The target is the UPF0235 protein KDA68_10360 from a Planctomycetaceae bacterium, or possibly one domain of it: MSDLPPYLEAHPDGVLVTVQARAGGSRNAITETQGDALKMMVTQVPEKGKANKVLCEVLARGLGLRKSQVELISGETSPRKKFLIRGTTVDELALRLASN

The starting binder is an antibody Fv, with its heavy and light chains each numbered sequentially: VH: QVQLVQSGAEVKKPGSSVKVSCKASGGSISDNVVSWVRQAPGQGLEWMGWIFLLINKTNYAQKFQGRVIITADESSNTAYMELNSLKSEDTAVYYCAKTESNDDDDDYGGMGDGMAIWGQGTMVTVSS VL: DIVLTQTPLSLPVSLGDQASISCRSSQSLVDKYGDNLLHWYLQKPGQSPKLLIYKASNRYSGVPDRFSGSGSGTDFTLKISRVEAEDLGVYFCSQSVPFKSYTFGAGTKLELK

Folding the sequences together gives this model.
């Protein structure tokens, strides 16, 4: 991999991932992996953290990780969020997010 | 209860292409990995590839790279496998299969899980 | 690719016998969470494969308790404590290491003597 995605930052406990999220969309997905943020969509509408919980689940499922490894650490009410993903590395996540 | 229903049997000539469909009901095609597996008459199971719509990613077995195209359409809840440049060796039953992961324990996207749900299979016969 | 080697390839039995099938992997199948990403399927004649055991030792829903799976790392075993007629068919092991190619063992045909 020639360049690491700018939205992946090393952290002592794992990796910080910057996400641009859309709630109330047509499907649950990681929609774009290029750019300064990982773009995501969930069908859950914004409601007392329900969309944030689904975003954690989509990240875990999409990256082949357990839900317990993924924690929202900033941006609870903002579409631009940071998640801490424990027990992984920038290199591992970059490989899993790489284009086919 | 999730079910996968595949398109019907096909007879093809060498050099042509086939596109097999796999429609899901009772669950989403997008939430788990969907694999394509084939079985030539009297032979074992051969994994061809998977699609994971959750991350818009496909993964193909090296043997089929360049000949297989796996796609899916969320609006119709259907996955597709297209195999090009058919040869007589491609005569087989083609299965779609998906993982199942509504368990509260650990649900990391179906990668790592067994293929719990199988389509009925589609016989593709390649003959001149 | 991860190679799975099943033995035996043919296993003749009488009804009521215990049967044991081995699957050996060319690489460890333990993930970083301690799960063994090895699964067992049964394919009866004319049918699609059916999941029996997932992650080495967990019986899938509806699978009788005479089926058990064991093993870790590279060596795995499927046992049938008392073979019934409905158990005849071909057994496959398979691995599902994330973000790699999935593979199957060659199959073990469980058949009457």
């Amino acid at each position: 991999m020639s360049d690491l995605p700018p939205y992946l930052e090393a952290h002592p406990d794992g990796v910080l991932v910057t996400v641009q999220a859309r709630a109330g969309g047509s499907r649950n997905a990681i929609t774009e992996t290029q750019g300064d943020a990982l773009k995501m969509m969930v069908t859950q509408v914004p409601e007392k953290g329900k969309a944030n919980k689904v975003l954690c689940e989509v990240l875990a499922r999409g990256l082949g990780l357990r839900k317990s490894q993924v924690e929202l650490i900033s941006g609870e009410t903002s579409p631009r969020k940071k998640f801490l993903i424990r027990g992984t590395t920038v290199d591992e996540l970059a490989l899993r997010l790489a284009s086919n | 209860q999730v079910q996968l229903v595949q398109s019907g049997a096909e007879v093809k000539k060498p050099g042509s292409s086939v596109k097999v469909s796999c429609k899901a009901s009772g669950g989403s095609i997008s939430d788990n990995v969907v694999s394509w597996v084939r079985q030539a008459p009297g032979q074992g199971l051969e994994w061809m590839g998977w699609i994971f719509l959750l991350i818009n990613k496909t993964n193909y077995a090296q043997k089929f790279q360049g000949r297989v195209i796996i796609t899916a359409d969320e609006s119709s809840n259907t996955a597709y496998m297209e195999l090009n440049s058919l040869k007589s060796e491609d005569t087989a039953v083609y299965y779609c299969a998906k993982t199942e992961s509504n368990d509260d324990d650990d649900d990391y996207g179906g990668m790592g899980d067994g293929m719990a749900i199988w389509g009925q299979g589609t016989m593709v016969t390649v003959s001149s | 690719d991860i190679v799975l080697t099943q033995t035996p390839l043919s296993l003749p039995v009488s009804l009521g016998d215990q049967a044991s099938i081995s699957c050996r992997s060319s690489q460890s199948l333990v993930d970083k969470y301690g799960d063994n990403l090895l699964h067992w399927y049964l394919q009866k004649p004319g049918q699609s494969p059916k999941l029996l055991i997932y992650k080495a030792s967990n019986r899938y829903s509806g699978v009788p308790d005479r089926f058990s799976g064991s093993g870790s790392g590279t060596d795995f075993t499927l046992k049938i404590s008392r073979v019934e007629a409905e158990d005849l068919g071909v057994y496959f092991c398979s691995q599902s290491v994330p973000f790699k190619s999935y593979t199957f063992g060659a199959g073990t045909k469980l058949e009457l003597k």

The target site centres on a helix carrying Val58, Arg61, Gly62 and Leu63, followed by a loop from Gly64 to Arg66 and a helical turn with Lys67 and Gln69. Nearby lie a strand containing Ile30 and the last helix, which bears Glu92, Leu95 and Arg96 and leads into a tail ending at Asn100. All structures and binding effects described here come from prediction, not from experiment. Antibody residues are labelled heavy or light, and each mutant is built on and compared with the running best, initially the starting design.

## Mutant 1: heavy 54 and light 99

The mutations are heavy Leu54→Phe and light Phe99→Trp. Heavy Leu54, in CDR-H2, packs against target Asn28, Val58 and Arg61 and hydrogen-bonds main chain to main chain with Ile30. Light Phe99, in CDR-L3, rests on target Leu63 and Arg96.

The mutant ranks far worse. It has no reliable docked structure, so the new contacts are unknown. Both side chains grow, and either might overfill its space.

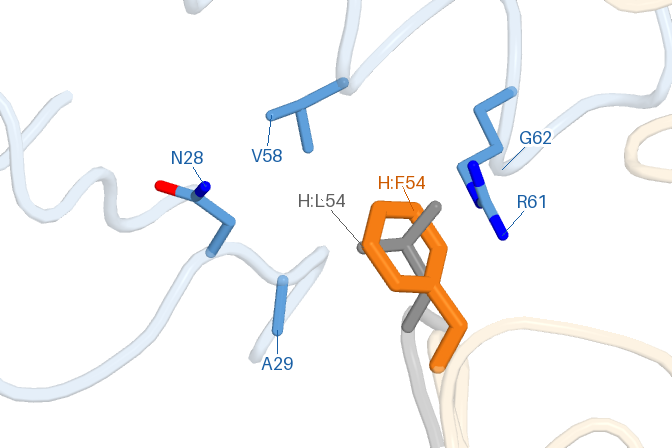
Heavy Leu54→Phe near target Asn28, Val58 and Arg61, with the old side chain gray, the new one orange and target residues blue. Dashes in these pictures mark polar contacts in a single prediction; the description keeps to bonds found in a majority of the models.

## Mutant 2: heavy 108

Heavy Tyr108→Asp replaces a CDR-H3 ring that lies along target Gly64, Leu65 and Arg66.

Predicted binding is essentially unchanged, and the mutation is set aside. The aspartate packs only on Gly64, while light Tyr33 gains a hydrogen bond to the backbone of target Arg66. The ring appears dispensable, or else the new bond offsets its loss.

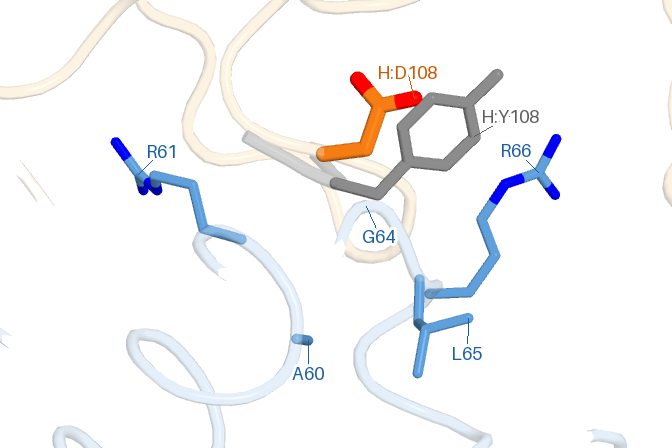
Heavy Tyr108→Asp beside target Gly64, Leu65 and Arg66.

## Mutant 3: heavy 52 and 104

Heavy Phe52→Tyr comes with heavy Asp104→Arg. The phenylalanine, in CDR-H2, covers target Arg61 and Gly62, while the CDR-H3 aspartate only grazes target Lys67.

Together they are predicted to diminish binding sharply. The antibody shifts, heavy Tyr52 retains only Arg61, and heavy Arg104 finds no consistent partner. Heavy Leu54 and Ile55 both lose contact with target Ile30. The added hydroxyl may displace CDR-H2, though a new positive charge near Lys67 could also be responsible.

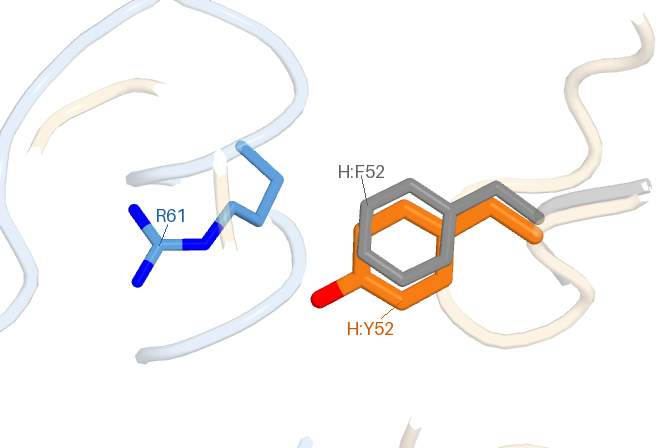
Heavy Phe52→Tyr beside target Arg61, with the old binder laid onto the new pose.

## Mutant 4: light 33 and 99

Here light Tyr33→Phe joins light Phe99→Trp. The tyrosine, in CDR-L1, packs on target Arg66 and Gln69 and hydrogen-bonds to the latter; light Phe99 sits against target Leu63 and Arg96.

This pair ranks much lower, with no dependable pose to inspect. Phenylalanine lacks the tyrosine's hydrogen-bonding hydroxyl, but light Trp99 is common to this mutant and the first, making it a suspect too.

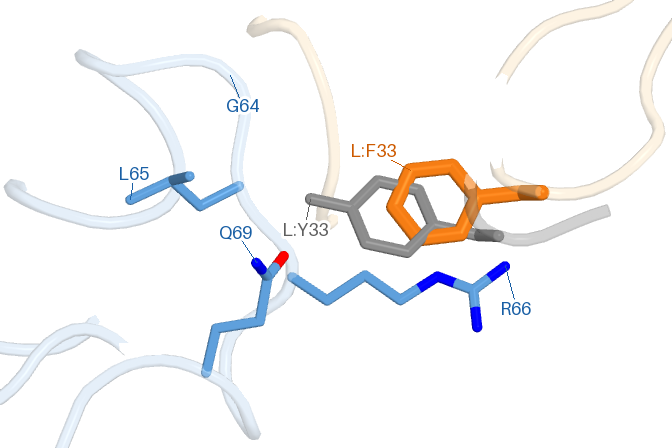
Light Tyr33→Phe near target Leu65, Arg66 and Gln69.

## Mutant 5: heavy 54 and 107

Heavy Leu54→Thr shortens the side chain touching target Asn28, Val58 and Arg61. In CDR-H3, heavy Asp107→Pro replaces a residue salt-bridged to Arg61.

The combination is expected to hurt binding. The threonine keeps the backbone bond to target Ile30 but loses the leucine's packing, and the proline exchanges the salt bridge for contact with target Leu65 and Arg66. Lost hydrophobic contact is a plausible cause, as is a stiffened CDR-H3.

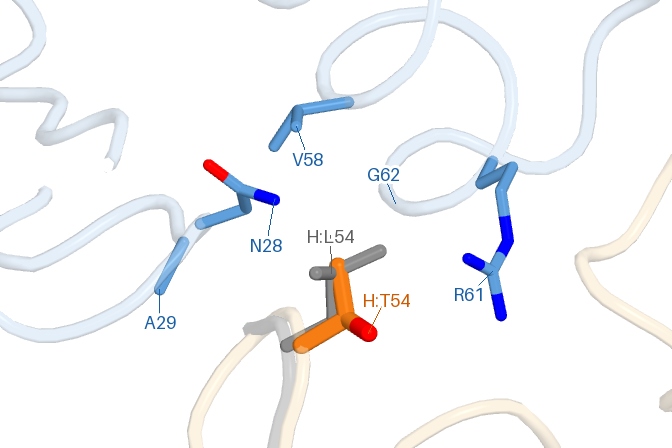
Heavy Leu54→Thr among target Asn28, Val58 and Arg61.

## Mutant 6: heavy 31 and 54

Heavy Asp31→Leu is paired with heavy Leu54→Phe. The CDR-H1 aspartate hydrogen-bonds to target Arg61 through its backbone, and heavy Leu54 nestles between the helix and the Ile30 strand.

Predicted binding is greatly reduced. Heavy Leu31 preserves the backbone bond. Heavy Phe54 extends its packing to target Ala29 and Gly62, yet the main-chain link to Ile30 disappears, as does a hydrogen bond from heavy Thr58 to target Asn100. The ring may wedge CDR-H2 away from the strand, although its effect is not isolated.

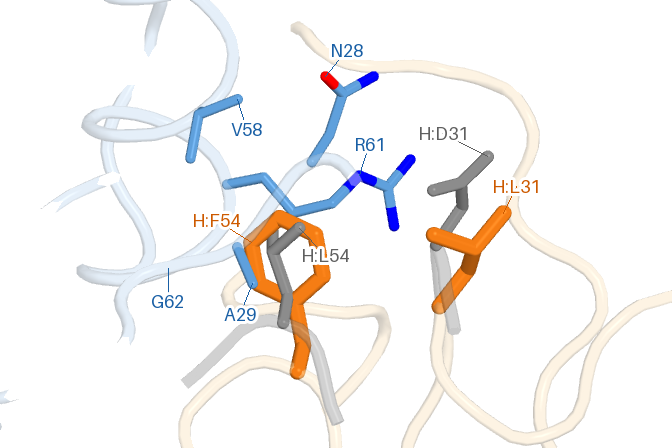
Heavy Leu54→Phe and Asp31→Leu with target Asn28, Ala29, Val58, Arg61 and Gly62.

## Mutant 7: heavy 31

Heavy Asp31→Lys reverses the charge of the residue whose backbone bonds to target Arg61.

It ranks better and becomes the running best. The lysine merely brushes Arg61, with the backbone bond gone, while light Tyr33 picks up a hydrogen bond to the main chain of target Arg66. That bond also appeared in mutant 2 without a net benefit, so the contacts do not readily explain the gain.

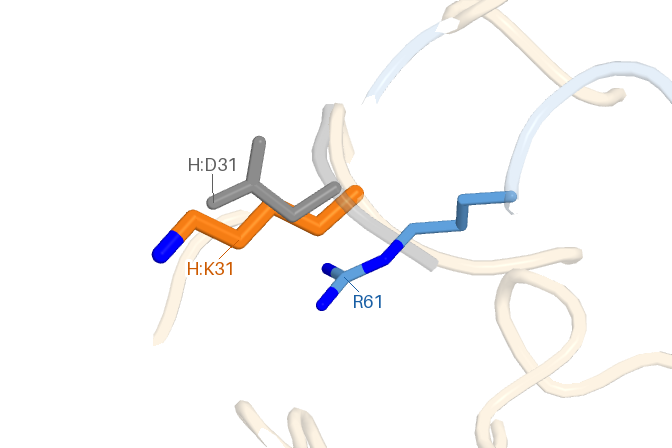
Heavy Asp31→Lys beside target Arg61.

## Mutant 8: heavy 52 and 108

Heavy Phe52→Asn and heavy Tyr108→Asp remove two aromatic rings. The first lies on target Arg61 and Gly62, the second now on Gly64 and Leu65.

The pair is predicted to boost binding, and both mutations are carried forward. Heavy Asn52 hydrogen-bonds to the backbone of Gly62, while heavy Asp108 makes only glancing contact with the target loop. Heavy Lys57 gains a bond to the main chain of target Leu95, and heavy Asp106 bonds to target Ser68. Glycine leaves its backbone accessible, which should suit a small amide. Since heavy Asp108 alone was neutral in an earlier background, the asparagine is the likelier contributor, but it is never tested alone.

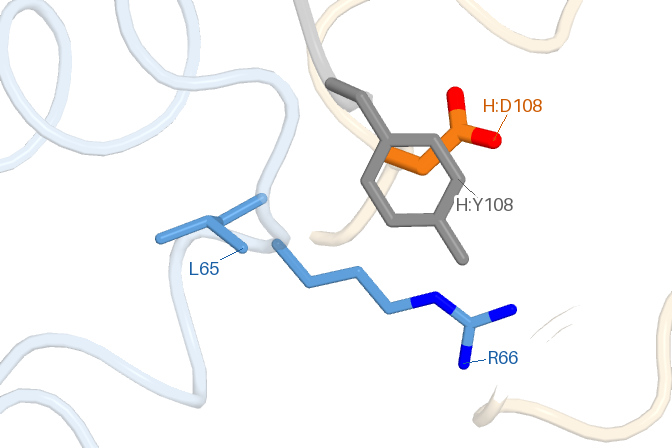
Heavy Tyr108→Asp near target Leu65 and Arg66, with the old binder laid onto the new pose.

## Mutant 9: heavy 32 and 58

The next mutations are heavy Asn32→Gln, at a CDR-H1 position just touching target Arg61, and heavy Thr58→Tyr, at a CDR-H2 position hydrogen-bonded to target Asn100.

The mutant ranks lower than the running best. The glutamine remains peripheral, and the tyrosine packs on Asn100, bonding to it through the backbone instead. Among the contacts lost are heavy Lys57's bond to target Leu95 and heavy Asp107's salt bridge. The larger ring may reseat CDR-H2 against the tail, though the glutamine cannot be excluded.

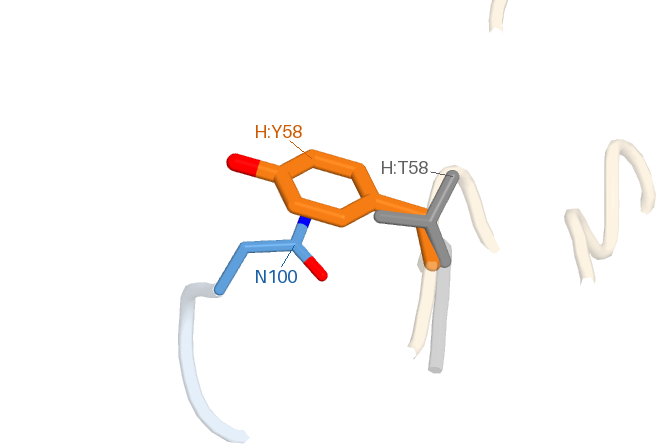
Heavy Thr58→Tyr beside target Asn100.

## Mutant 10: heavy 107 and light 32

Heavy Asp107→Arg replaces the salt-bridge partner of target Arg61. Light Lys32→Arg alters a CDR-L1 residue that bonds to the backbone of target Gly87 and pairs with Glu92.

Predicted binding is improved, and the running best takes both mutations. Light Arg32 preserves the lysine's interactions, despite approaching the like-charged target Arg96, while heavy Arg107 only skims target Arg66. The backbones of heavy Thr58 and Asn102 gain bonds to target Asn100 and Arg61 respectively, and light Lys55 no longer sits close to Arg66. These adjustments may outweigh the lost salt bridge, but neither mutation can be credited separately.

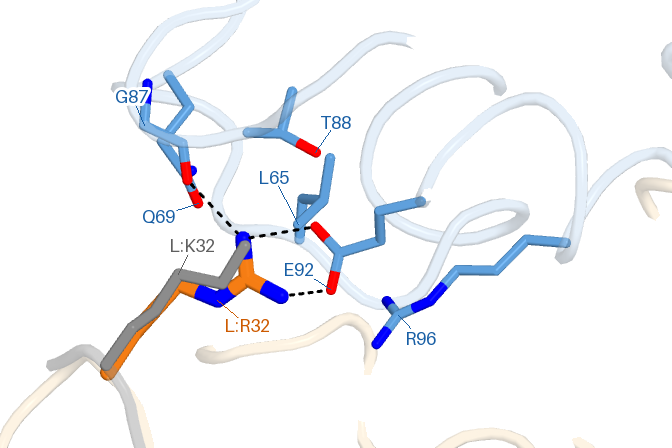
Light Lys32→Arg with target Gly87, Glu92 and Arg96.

## Mutant 11: heavy 108 and light 99

Heavy Asp108→Thr changes a residue now packed on target Gly64. Light Phe99→Glu puts an acid in place of the ring on target Leu63 and Arg96.

These mutations are expected to hurt binding badly. The threonine's backbone bonds to target Arg61. The glutamate forms a salt bridge with Arg96 and touches target Leu95, but leaves Leu63 and approaches the negative Glu92. Heavy Asn102 and Asp103 also lose backbone bonds to the target. The new salt bridge probably cannot repay the lost hydrophobic packing and the repulsion, though the threonine may contribute.

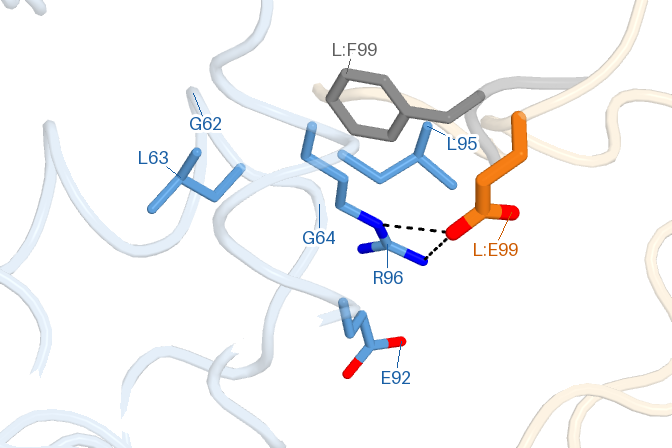
Light Phe99→Glu among target Leu63, Glu92, Leu95 and Arg96.

## Mutant 12: heavy 32 and 107

Heavy Asn32→Arg and heavy Arg107→Glu alter residues in marginal contact with target Arg61 and Arg66, respectively.

The resulting design ranks far worse. Heavy Arg32 brings a positive charge close to Arg61, and heavy Glu107 packs on Arg66 without forming a salt bridge. Hydrogen bonds to target Arg66, Lys67 and Leu95 are lost elsewhere. Repulsion at Arg61 is a reasonable guess, but the charge reversal in CDR-H3 could matter too.

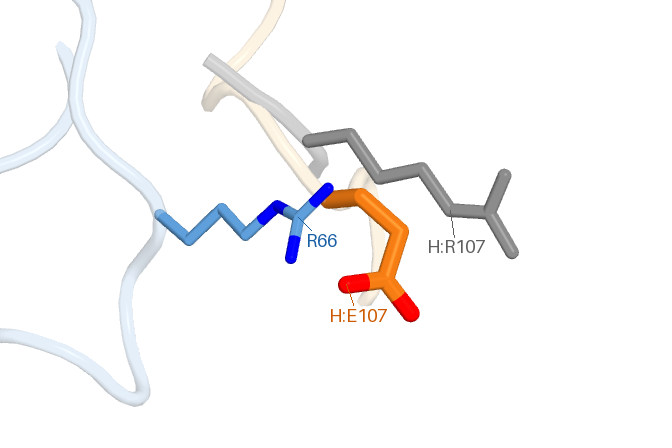
Heavy Arg107→Glu beside target Arg66.

## Mutant 13: heavy 54 and light 33

Heavy Leu54→Thr returns, this time with light Tyr33→Trp. The leucine now packs on target Arg61 and Gly62 while bonding to Ile30. The tyrosine packs on and hydrogen-bonds to both target Arg66 and Gln69.

Predicted binding is strongly reduced. The threonine retains the leucine's contacts and adds target Val58, whereas the tryptophan keeps the packing but loses the hydrogen bonds. Heavy Lys57 and Thr58 also lose bonds near the target's C-terminus. The missing hydroxyl may be costly, although heavy Thr54 featured in an earlier setback as well.

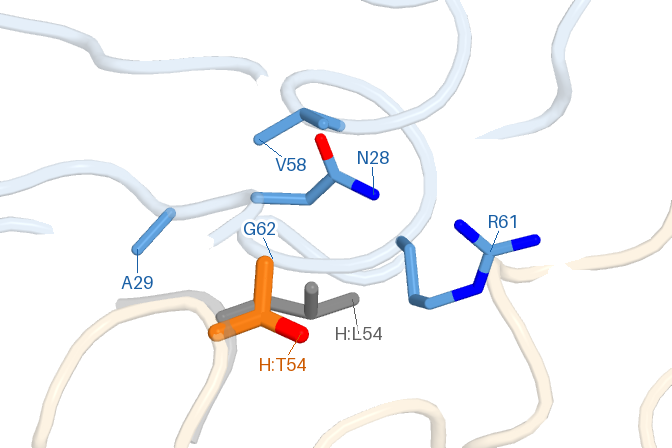
Heavy Leu54→Thr with target Val58, Arg61 and Gly62.

## Mutant 14: heavy 107

Heavy Arg107→Trp places a bulky ring at a position that scarcely touches target Arg66.

The mutant ranks much worse and yields no trustworthy pose. With a single mutation the responsibility is clear, but the mechanism is not. The rigid indole may disturb the shape of CDR-H3 or crowd the target.

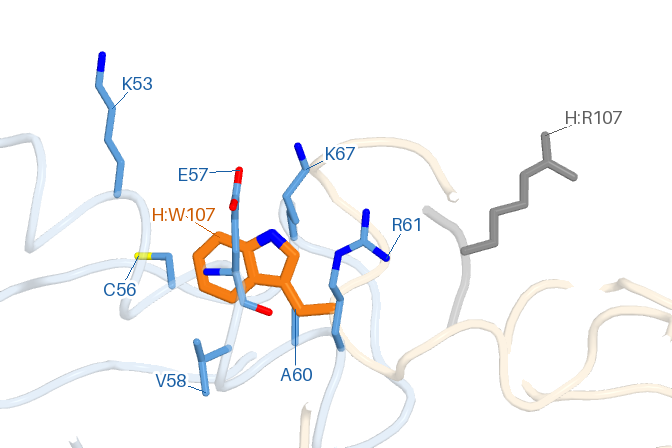
Heavy Arg107→Trp near target Glu57, Arg61 and Lys67, with the mutant laid onto the earlier design's pose.

## The final design and the target's preferences

The best design overall is mutant 10, carrying heavy Asp31→Lys, Phe52→Asn, Asp107→Arg and Tyr108→Asp, plus light Lys32→Arg. It ranks far better than the start, and its interface is predicted with confidence.

Its sequence is: VH: QVQLVQSGAEVKKPGSSVKVSCKASGGSISKNVVSWVRQAPGQGLEWMGWINLLINKTNYAQKFQGRVIITADESSNTAYMELNSLKSEDTAVYYCAKTESNDDDDRDGGMGDGMAIWGQGTMVTVSS VL: DIVLTQTPLSLPVSLGDQASISCRSSQSLVDRYGDNLLHWYLQKPGQSPKLLIYKASNRYSGVPDRFSGSGSGTDFTLKISRVEAEDLGVYFCSQSVPFKSYTFGAGTKLELK

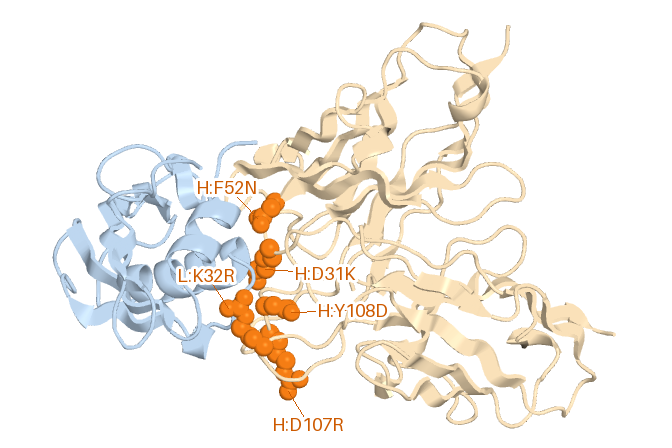
The final complex, with the target pale blue, the binder pale orange and side chains that differ from the start as orange spheres.

The predictions favor a CDR-H2 that fits closely against the target's backbone. That means a small amide at heavy 52 for Gly62, leucine at heavy 54 with its main chain bonded to Ile30, and isoleucine beside it at heavy 55. Heavy Lys57 and Thr58 hold the end of the last helix and the tail.

On the light chain they favor a positive side chain at 32 for target Gly87 and Glu92, a tyrosine at 33 for Arg66 and Gln69, an aspartate at 35 paired with Arg66, and a phenylalanine at 99 over Leu63 and Arg96. Although the site is rich in arginine, acids are not automatically preferred: the best design has lysine at heavy 31 and arginine at heavy 107, both at the margin of the interface, and needs no ring at heavy 108.

The clearest thing to avoid is tryptophan at heavy 107. With less certainty, since they were tried only in pairs, the predictions also disfavor replacing heavy Leu54, light Tyr33 or light Phe99, putting tyrosine at heavy 52 or 58, and placing an arginine at heavy 32 next to target Arg61.